Mutating a helical minibinder against a bacterial iron transporter

The binder covers a stretch of β-strand surface and the neighbouring loops on an iron transporter from Gammaproteobacteria. It has 71 residues and lays two helices against that surface. Every structure and binding outcome here is computed, not measured.

Target sequence: MKYLKLGLLSAFSSLLPTMVSAADVEIGTVEQAGMEIVAVYIQPVTMAPMLPGGSNEADIHLEADIHALKDNQHGFSEGDWVPYLGIAYTINKVGSDWSTTGSFMPMVASDGPHYARNIKLDGAGKYTLRYNISPPPFNGLYRHTDKETGVVDWWQPFDLEWNFTYVGIGKKGGY

Starting binder: RELSDEEYDELLEAYLAYFRSQEAFFREYQRLYKTGSLKEDGEGQRNLRRLYNQYQKDMAEYFRLYEEYKR

A model of the two together, with the target as the first chain:
Amino acid sequence: MKYLKLGLLSAFSSLLPTMVSAADVEIGTVEQAGMEIVAVYIQPVTMAPMLPGGSNEADIHLEADIHALKDNQHGFSEGDWVPYLGIAYTINKVGSDWSTTGSFMPMVASDGPHYARNIKLDGAGKYTLRYNISPPPFNGLYRHTDKETGVVDWWQPFDLEWNFTYVGIGKKGGY
Amino acid sequence: RELSDEEYDELLEAYLAYFRSQEAFFREYQRLYKTGSLKEDGEGQRNLRRLYNQYQKDMAEYFRLYEEYKR
């Protein structure tokens, strides 16, 4: 790379592509209710329409990546994204009274649809994460009930809970 | 434990209330963002604060019912 070999840190030297990878930080995975449910975060992203907690104000982009299991009984095929879910999160910082609660919104990225929200945390530390997951009828999904084409009734809302450690950004461009 | 039919319906109603108040808050946020008014003191910020408070109140009621009924 010609620009790096000249040893300059000018704006032009920053034109060399460097592999800046953002690695997913998986918090946990659960199989429940015919779904694989993954809690994971990356760096904050921008989105449209704009939501509170845009990338400038957030520390993480928290995701619930939810896809149907092989044995799903609600008409989804293995690996299908499960739409119409209601997902509320609660995050508490261990050893503190700090807490935040909100809802994920469905959104789409280049790798497909997911549920997510940009979140502002309270610095580095240990946190608990709770997802409260509500079934698709809460958001208006209908199901067939006849013998030939019907699916089983929906599950009721449930919680999932994990712990995670957020190490902080440390400096710009890091997790 | 499973919710009774009555508990399920009440929880669903609480969910819909907080969903609607969340939508109202997000729509006002997006309106102010689009017009460049998000950080301006005035009626927009007062309205945004009122909508945020309602959304937080409705979400808290949903969780209160969920916690009460799951036990």

At the outset, binder helix 1 runs from the target's Phe138 and Asn139, past Ser103, to the loop spanning Pro49 to Pro52. Helix 2 crosses the strands bearing target Thr101, Arg130, Asn132 and Asp159, and the binder's N-terminal loop meets target Gln156. Each candidate is made from, and compared with, the best design so far, which we call the baseline.

1. For L3T+E67Q, the predicted verdict is a large loss. In the baseline, binder Leu3 rests on target Gln156 and makes a backbone hydrogen bond to it, while Glu67 in helix 2 forms a salt bridge with target Arg130, close to the like-charged Asp159. Threonine offers less hydrophobic surface and glutamine gives up the charge. Either could matter, but the candidate has no reliable placement from which to judge.

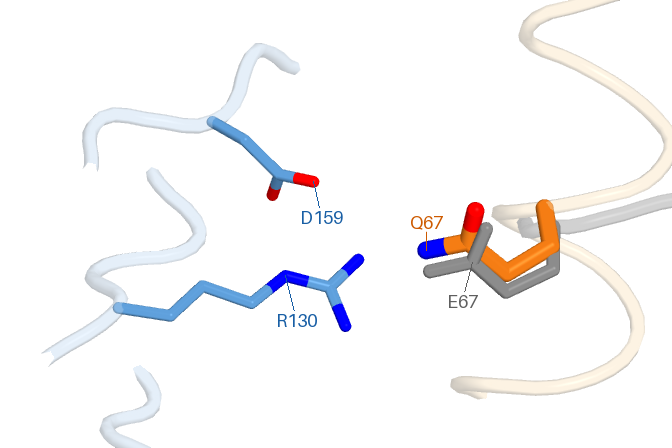
E67Q near target Arg130 and Asp159, with the variant laid onto the earlier pose; the old side chain is gray, the new one orange and the target's residues blue. Only one of the repeated predictions is pictured each time, with dashes for its possible hydrogen bonds; the discussion ignores those that don't recur across predictions.

2. The Y15F variant is a weaker predicted binder than the baseline. Binder Tyr15, in helix 1, lies against target Gly86, Phe138 and Asn139 and hydrogen-bonds to Asn139. Phenylalanine keeps the packing but loses the bond, and binder Tyr29 also slips off target Met50. Either change may contribute in this background.

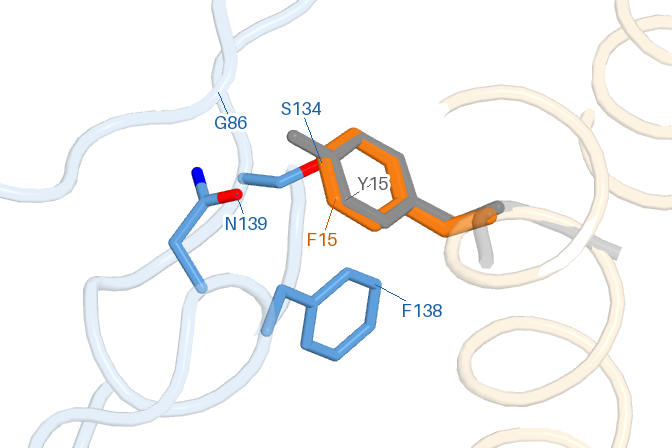
Y15F beside target Gly86, Ser134, Phe138 and Asn139.

3. As far as modelled binding goes, F19A+Y29L is strongly detrimental. Both sites are in helix 1, where Phe19 only grazes target Asn139 but Tyr29 covers Met50, Leu51 and Pro52 of the target loop. The prediction finds no convincing arrangement for the mutant. Losing the broad ring at 29 is the likelier cause, though the pair cannot be separated.

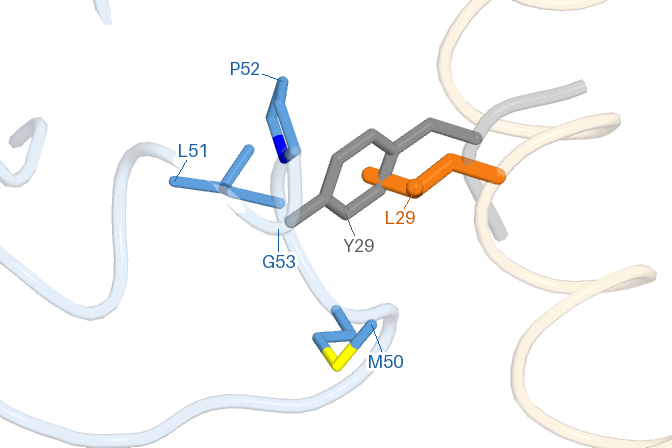
Y29L at target Met50, Leu51, Pro52 and Gly53.

4. The sequence containing L11Y+M59S is predicted to bind much more loosely. Binder Leu11 in helix 1 just reaches target Pro157, and Met59 in helix 2 lies across target Thr101 and Gly102. Serine is probably too short to cover that patch, and tyrosine may crowd position 11. With no dependable complex, both remain guesses.

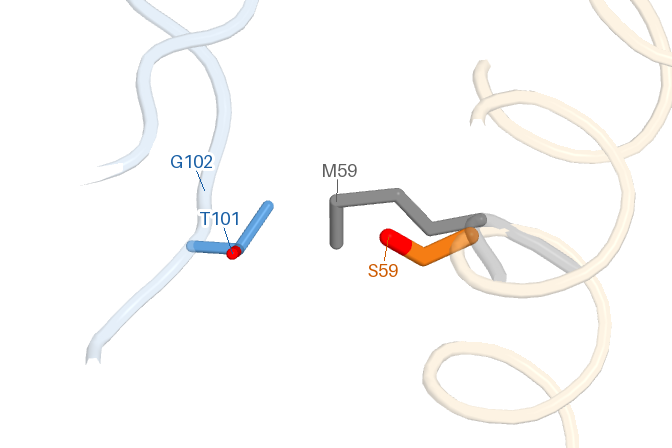
M59S near target Thr101 and Gly102, with the variant laid onto the earlier pose.

5. Next is Y15T+Y29V, and the result is a far looser binder in the prediction, again with an uncertain position on the target. It removes the rings that meet target Phe138 at one end of helix 1 and the Met50 loop at the other. Short β-branched residues are unlikely to fill either space, and they favor helices poorly.

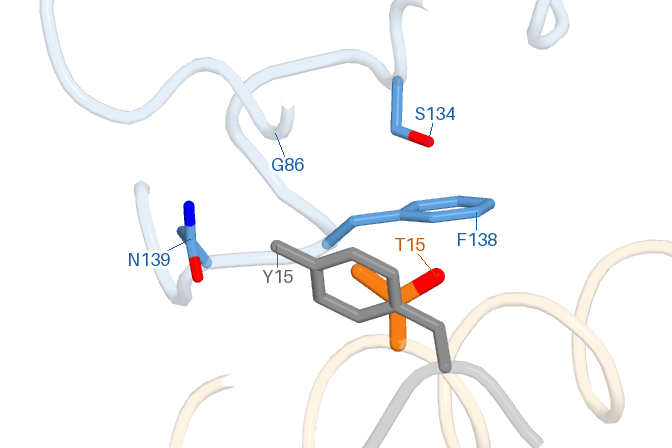
Y15T beside target Gly86, Ser134, Phe138 and Asn139.

6. The short version for Q30H: much worse binding is expected. Binder Gln30 in helix 1 leans on target Pro49 and hydrogen-bonds to the backbone of Met50. This single mutation is enough to leave the docking uncertain. Histidine can make hydrogen bonds too, but its rigid ring presumably cannot reproduce the reach and angle of the glutamine amide.

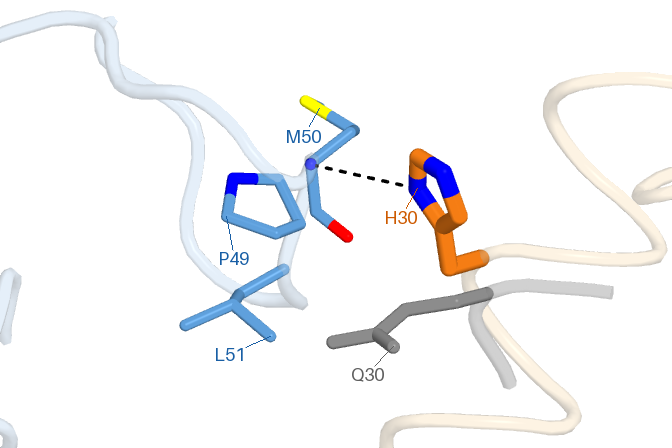
Q30H beside target Pro49, Met50 and Leu51.

7. For Q22Y+Y29V, the computed verdict is a large loss. Position 22, midway along helix 1, trades its hydrogen bond to target Ser103 for packing on Met105, and Val29 retains only Pro52 of the target loop. Binder Tyr18 also loses Ser103, and Phe26 shifts from target Met105 and Arg117 to Pro49. New contacts from binder Leu38 to target Met50 and from binder Tyr55 to the Ser103 backbone apparently do not compensate.

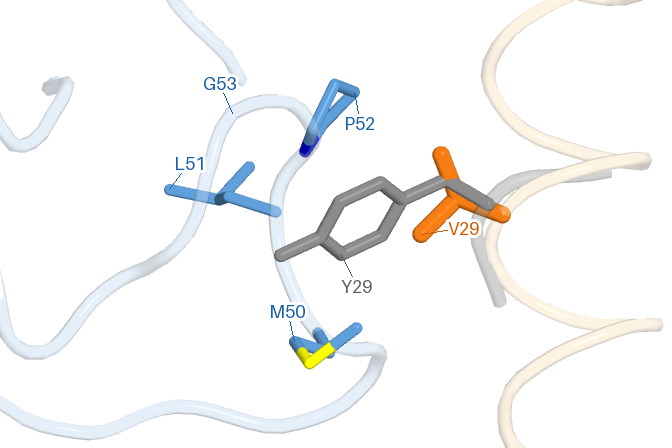
Y29V at target Met50, Leu51, Pro52 and Gly53.

8. The F19R variant is a stronger predicted binder and becomes the baseline. Where binder Phe19 brushed target Asn139, arginine lightly touches Gly86 and Met105 as well, while binder Tyr18 loses its hydrogen bond to target Ser103. These contacts do not explain the gain. A flexible, charged side chain may simply suit the rim of the interface better than a hydrophobic ring.

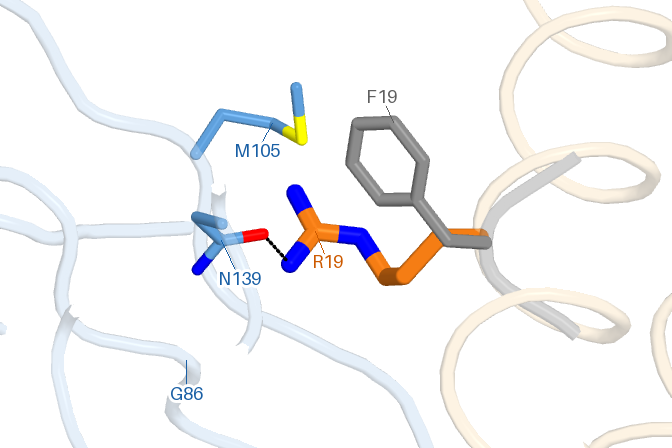
F19R near target Gly86, Met105 and Asn139.

9. For predicted binding, L3V+Y8M is very detrimental. Binder Leu3 and Tyr8, the latter early in helix 1, both sit against target Gln156, and Tyr8 also meets Phe138. Neither replacement holds a stable contact. The binder shifts, with Tyr62 losing its packing on target Asn132 and Phe63 leaving target Thr101, which suggests that this N-terminal corner helps position helix 2 as well.

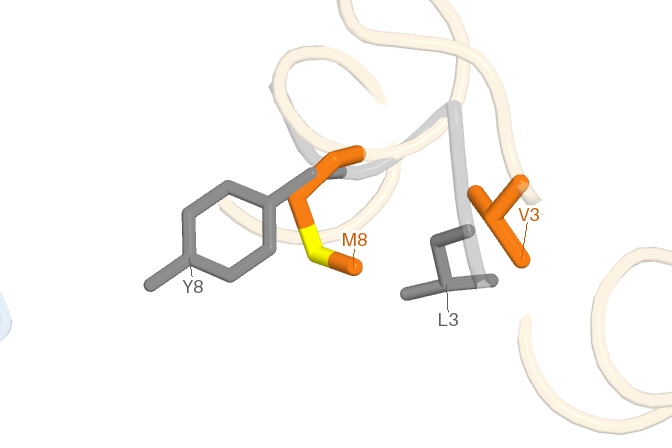
Y8M and L3V, with the old binder laid onto the new pose and no target residue close enough to be drawn.

10. The sequence containing S4T+L12K is predicted to bind more tightly, so both mutations join F19R in the baseline. Loop position 4 makes no lasting target contact as either residue. In helix 1, Lys12 lies on target Phe138 as leucine did, plausibly using its aliphatic stem while its charge stays solvated. Binder Tyr55 in helix 2 gains hydrogen bonds to the backbone and side chain of target Ser103. The benefit may be indirect and cannot be assigned to one mutation.

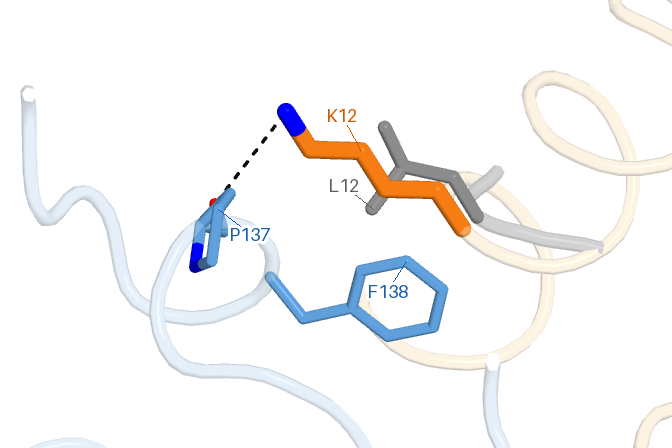
L12K beside target Pro137 and Phe138.

11. Here K12W is evaluated, and it gives a far looser modelled binder than the baseline. Tryptophan adds target Pro137 to the existing Phe138 contact, but binder Tyr55 loses both bonds to target Ser103 and binder Phe63 comes off target Arg130. The bulky ring may be nudging the binder out of register, so extra local contact comes at a cost elsewhere.

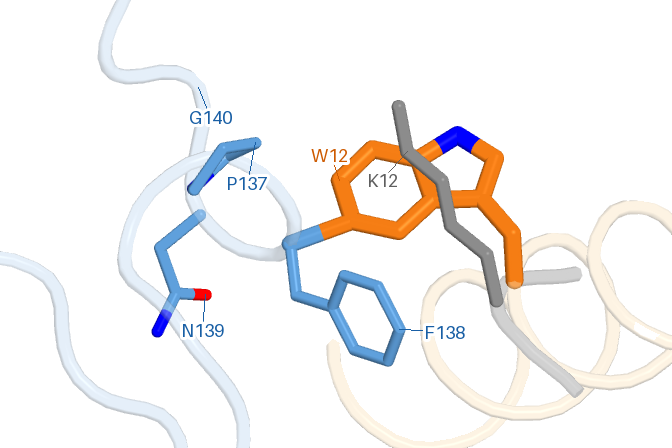
K12W beside target Pro137, Phe138, Asn139 and Gly140.

12. The short version for Y15F on this newer baseline: likely no change in predicted binding. The ring still contacts target Gly86, Ser134, Phe138 and Asn139, while its bond to Asn139 goes, as does binder Tyr55's bond to the target Ser103 side chain. Tyr15 stays. Taken with candidate 2, this suggests that the hydroxyl's value depends on the rest of the binder.

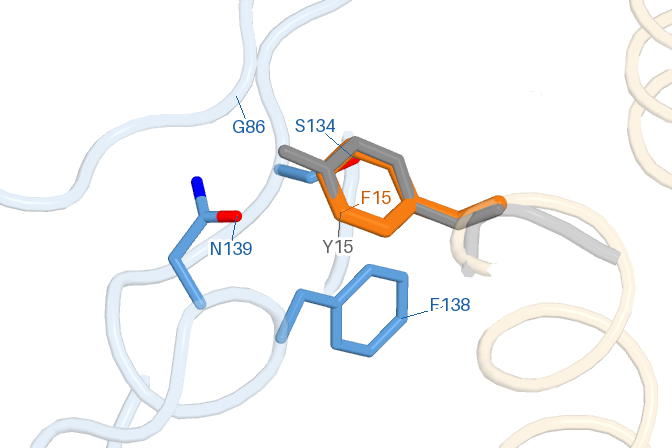
Y15F in the newer baseline, beside target Gly86, Ser134, Phe138 and Asn139.

13. For Y8F+K70P, the predicted verdict is a loss. Binder Phe8 keeps target Phe138 but exchanges Gln156 for Pro135. At the end of helix 2, Lys70 skims target Gln156 and Pro157, and proline skims only Gln156. Binder Met59 gains target Ala88 and binder Tyr66 gains a hydrogen bond to target Asp159, so the contacts give a mixed picture. The missing hydroxyl or proline's disruption of the helix could be responsible.

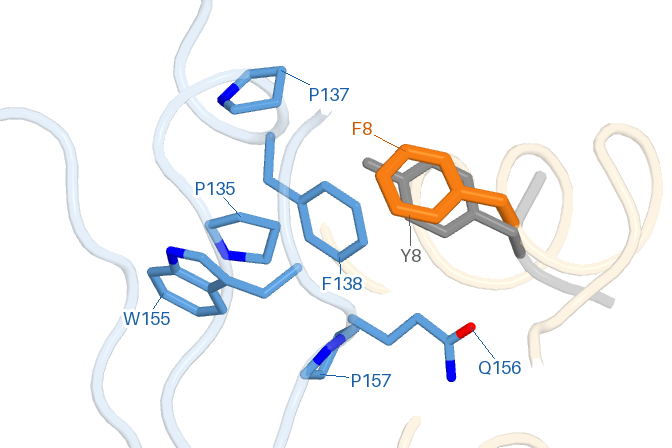
Y8F among target Pro135, Pro137, Phe138, Trp155, Gln156 and Pro157.

14. The E2Q+Y29D variant is a much weaker predicted binder, and it docks differently. Loop position 2 loses its slight contact with target Gln156. Binder Asp29 leaves the target's Met50 loop to lie on Gly102 and Ser103, hydrogen-bonding to Ser103 and forming a salt bridge with Arg117. Those attractive-looking bonds belong to a poorer arrangement, probably because a carboxylate is ill suited to the hydrophobic loop that tyrosine covered.

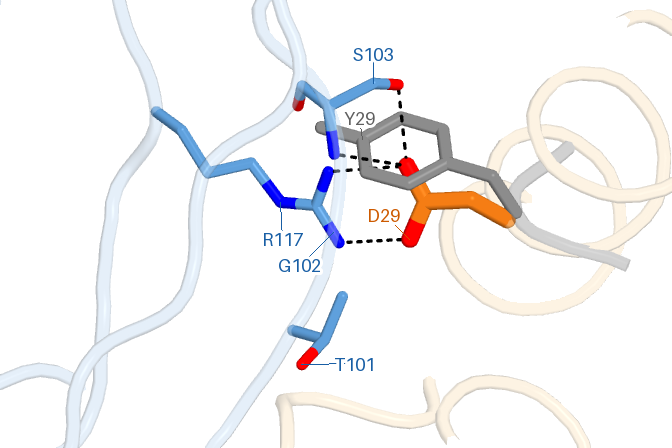
Y29D with target Thr101, Gly102, Ser103 and Arg117, the old binder laid onto the new pose.

15. As far as computed binding goes, Y66F is neutral and is not kept. Binder Tyr66 in helix 2 rests on target Pro157 and Asp159 and hydrogen-bonds to the Asp159 backbone. Phenylalanine loses that bond but adds packing on target Phe158. The two may offset each other, or the ring may do most of the work.

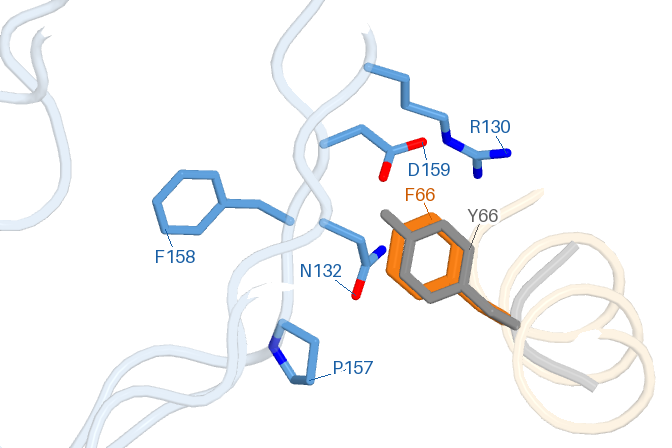
Y66F among target Arg130, Asn132, Pro157, Phe158 and Asp159.

16. The sequence containing L3F+E67D is predicted to bind more tightly, and both mutations are kept. Binder Phe3 preserves leucine's contacts with target Gln156 and extends onto Pro157, while binder Asp67 keeps the salt bridge to target Arg130 and remains near Asp159. Elsewhere in the binder, Tyr8 replaces Leu11 on target Pro157, and Met59 gains target Ala88, though Tyr55 loses its bond to the target Ser103 side chain. Fuller aromatic coverage of the proline is a plausible explanation, but neither mutation is tested alone.

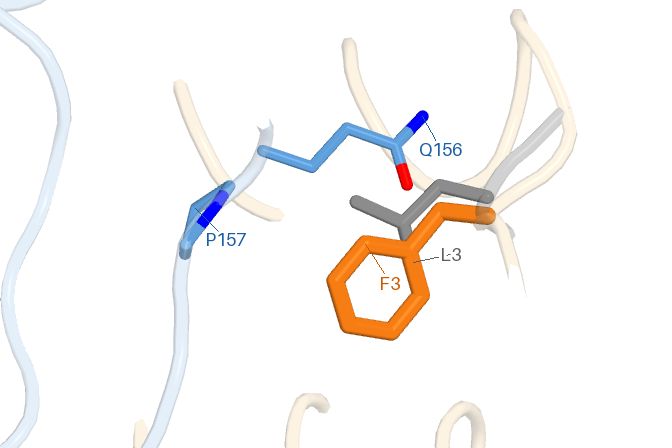
L3F against target Gln156 and Pro157.

The best design carries L3F+S4T+L12K+F19R+E67D. It is predicted to bind far better than the starting binder, and its interface is modelled with confidence.

Final binder: REFTDEEYDELKEAYLAYRRSQEAFFREYQRLYKTGSLKEDGEGQRNLRRLYNQYQKDMAEYFRLYDEYKR

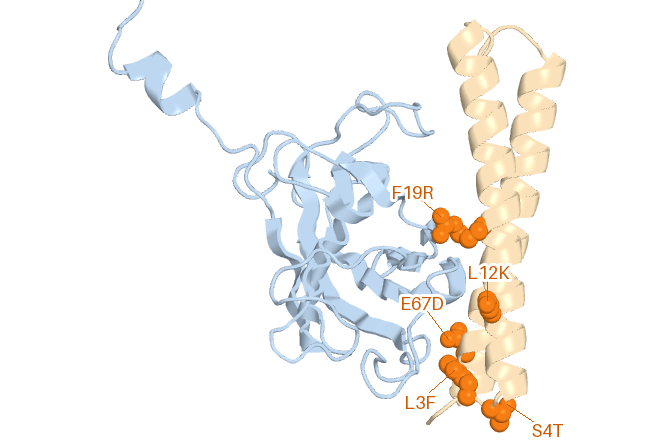
The final complex, with the target pale blue, the binder pale orange and the side chains that differ from the start as orange spheres.

The predictions favor a binder that holds both ends of this site with aromatic rings. At one end, binder Phe3, Tyr8 and Tyr15 together cover target Phe138, Asn139, Gln156 and Pro157. At the other, binder Phe25, Phe26, Tyr29 and Tyr33 cover target Met50 to Pro52, with Gln30 bonding to the loop backbone. Between them, binder Gln22 and Tyr55 offer hydrogen bonds to target Ser103. Helix 2 lays Met59, Tyr62, Phe63 and Tyr66 across the target strands and presents an acid at 67 to target Arg130, although several of these residues are never varied.

Long, basic side chains suit binder positions 12 and 19 in these models. Phenylalanine is tolerated at 66 and, in one background, at 15, without improving either. The clearest things to avoid are tryptophan at 12 and histidine at 30. The predictions also disfavor giving up the ring at 29 or shrinking positions 3, 15 and 59, though that evidence comes entirely from paired mutations.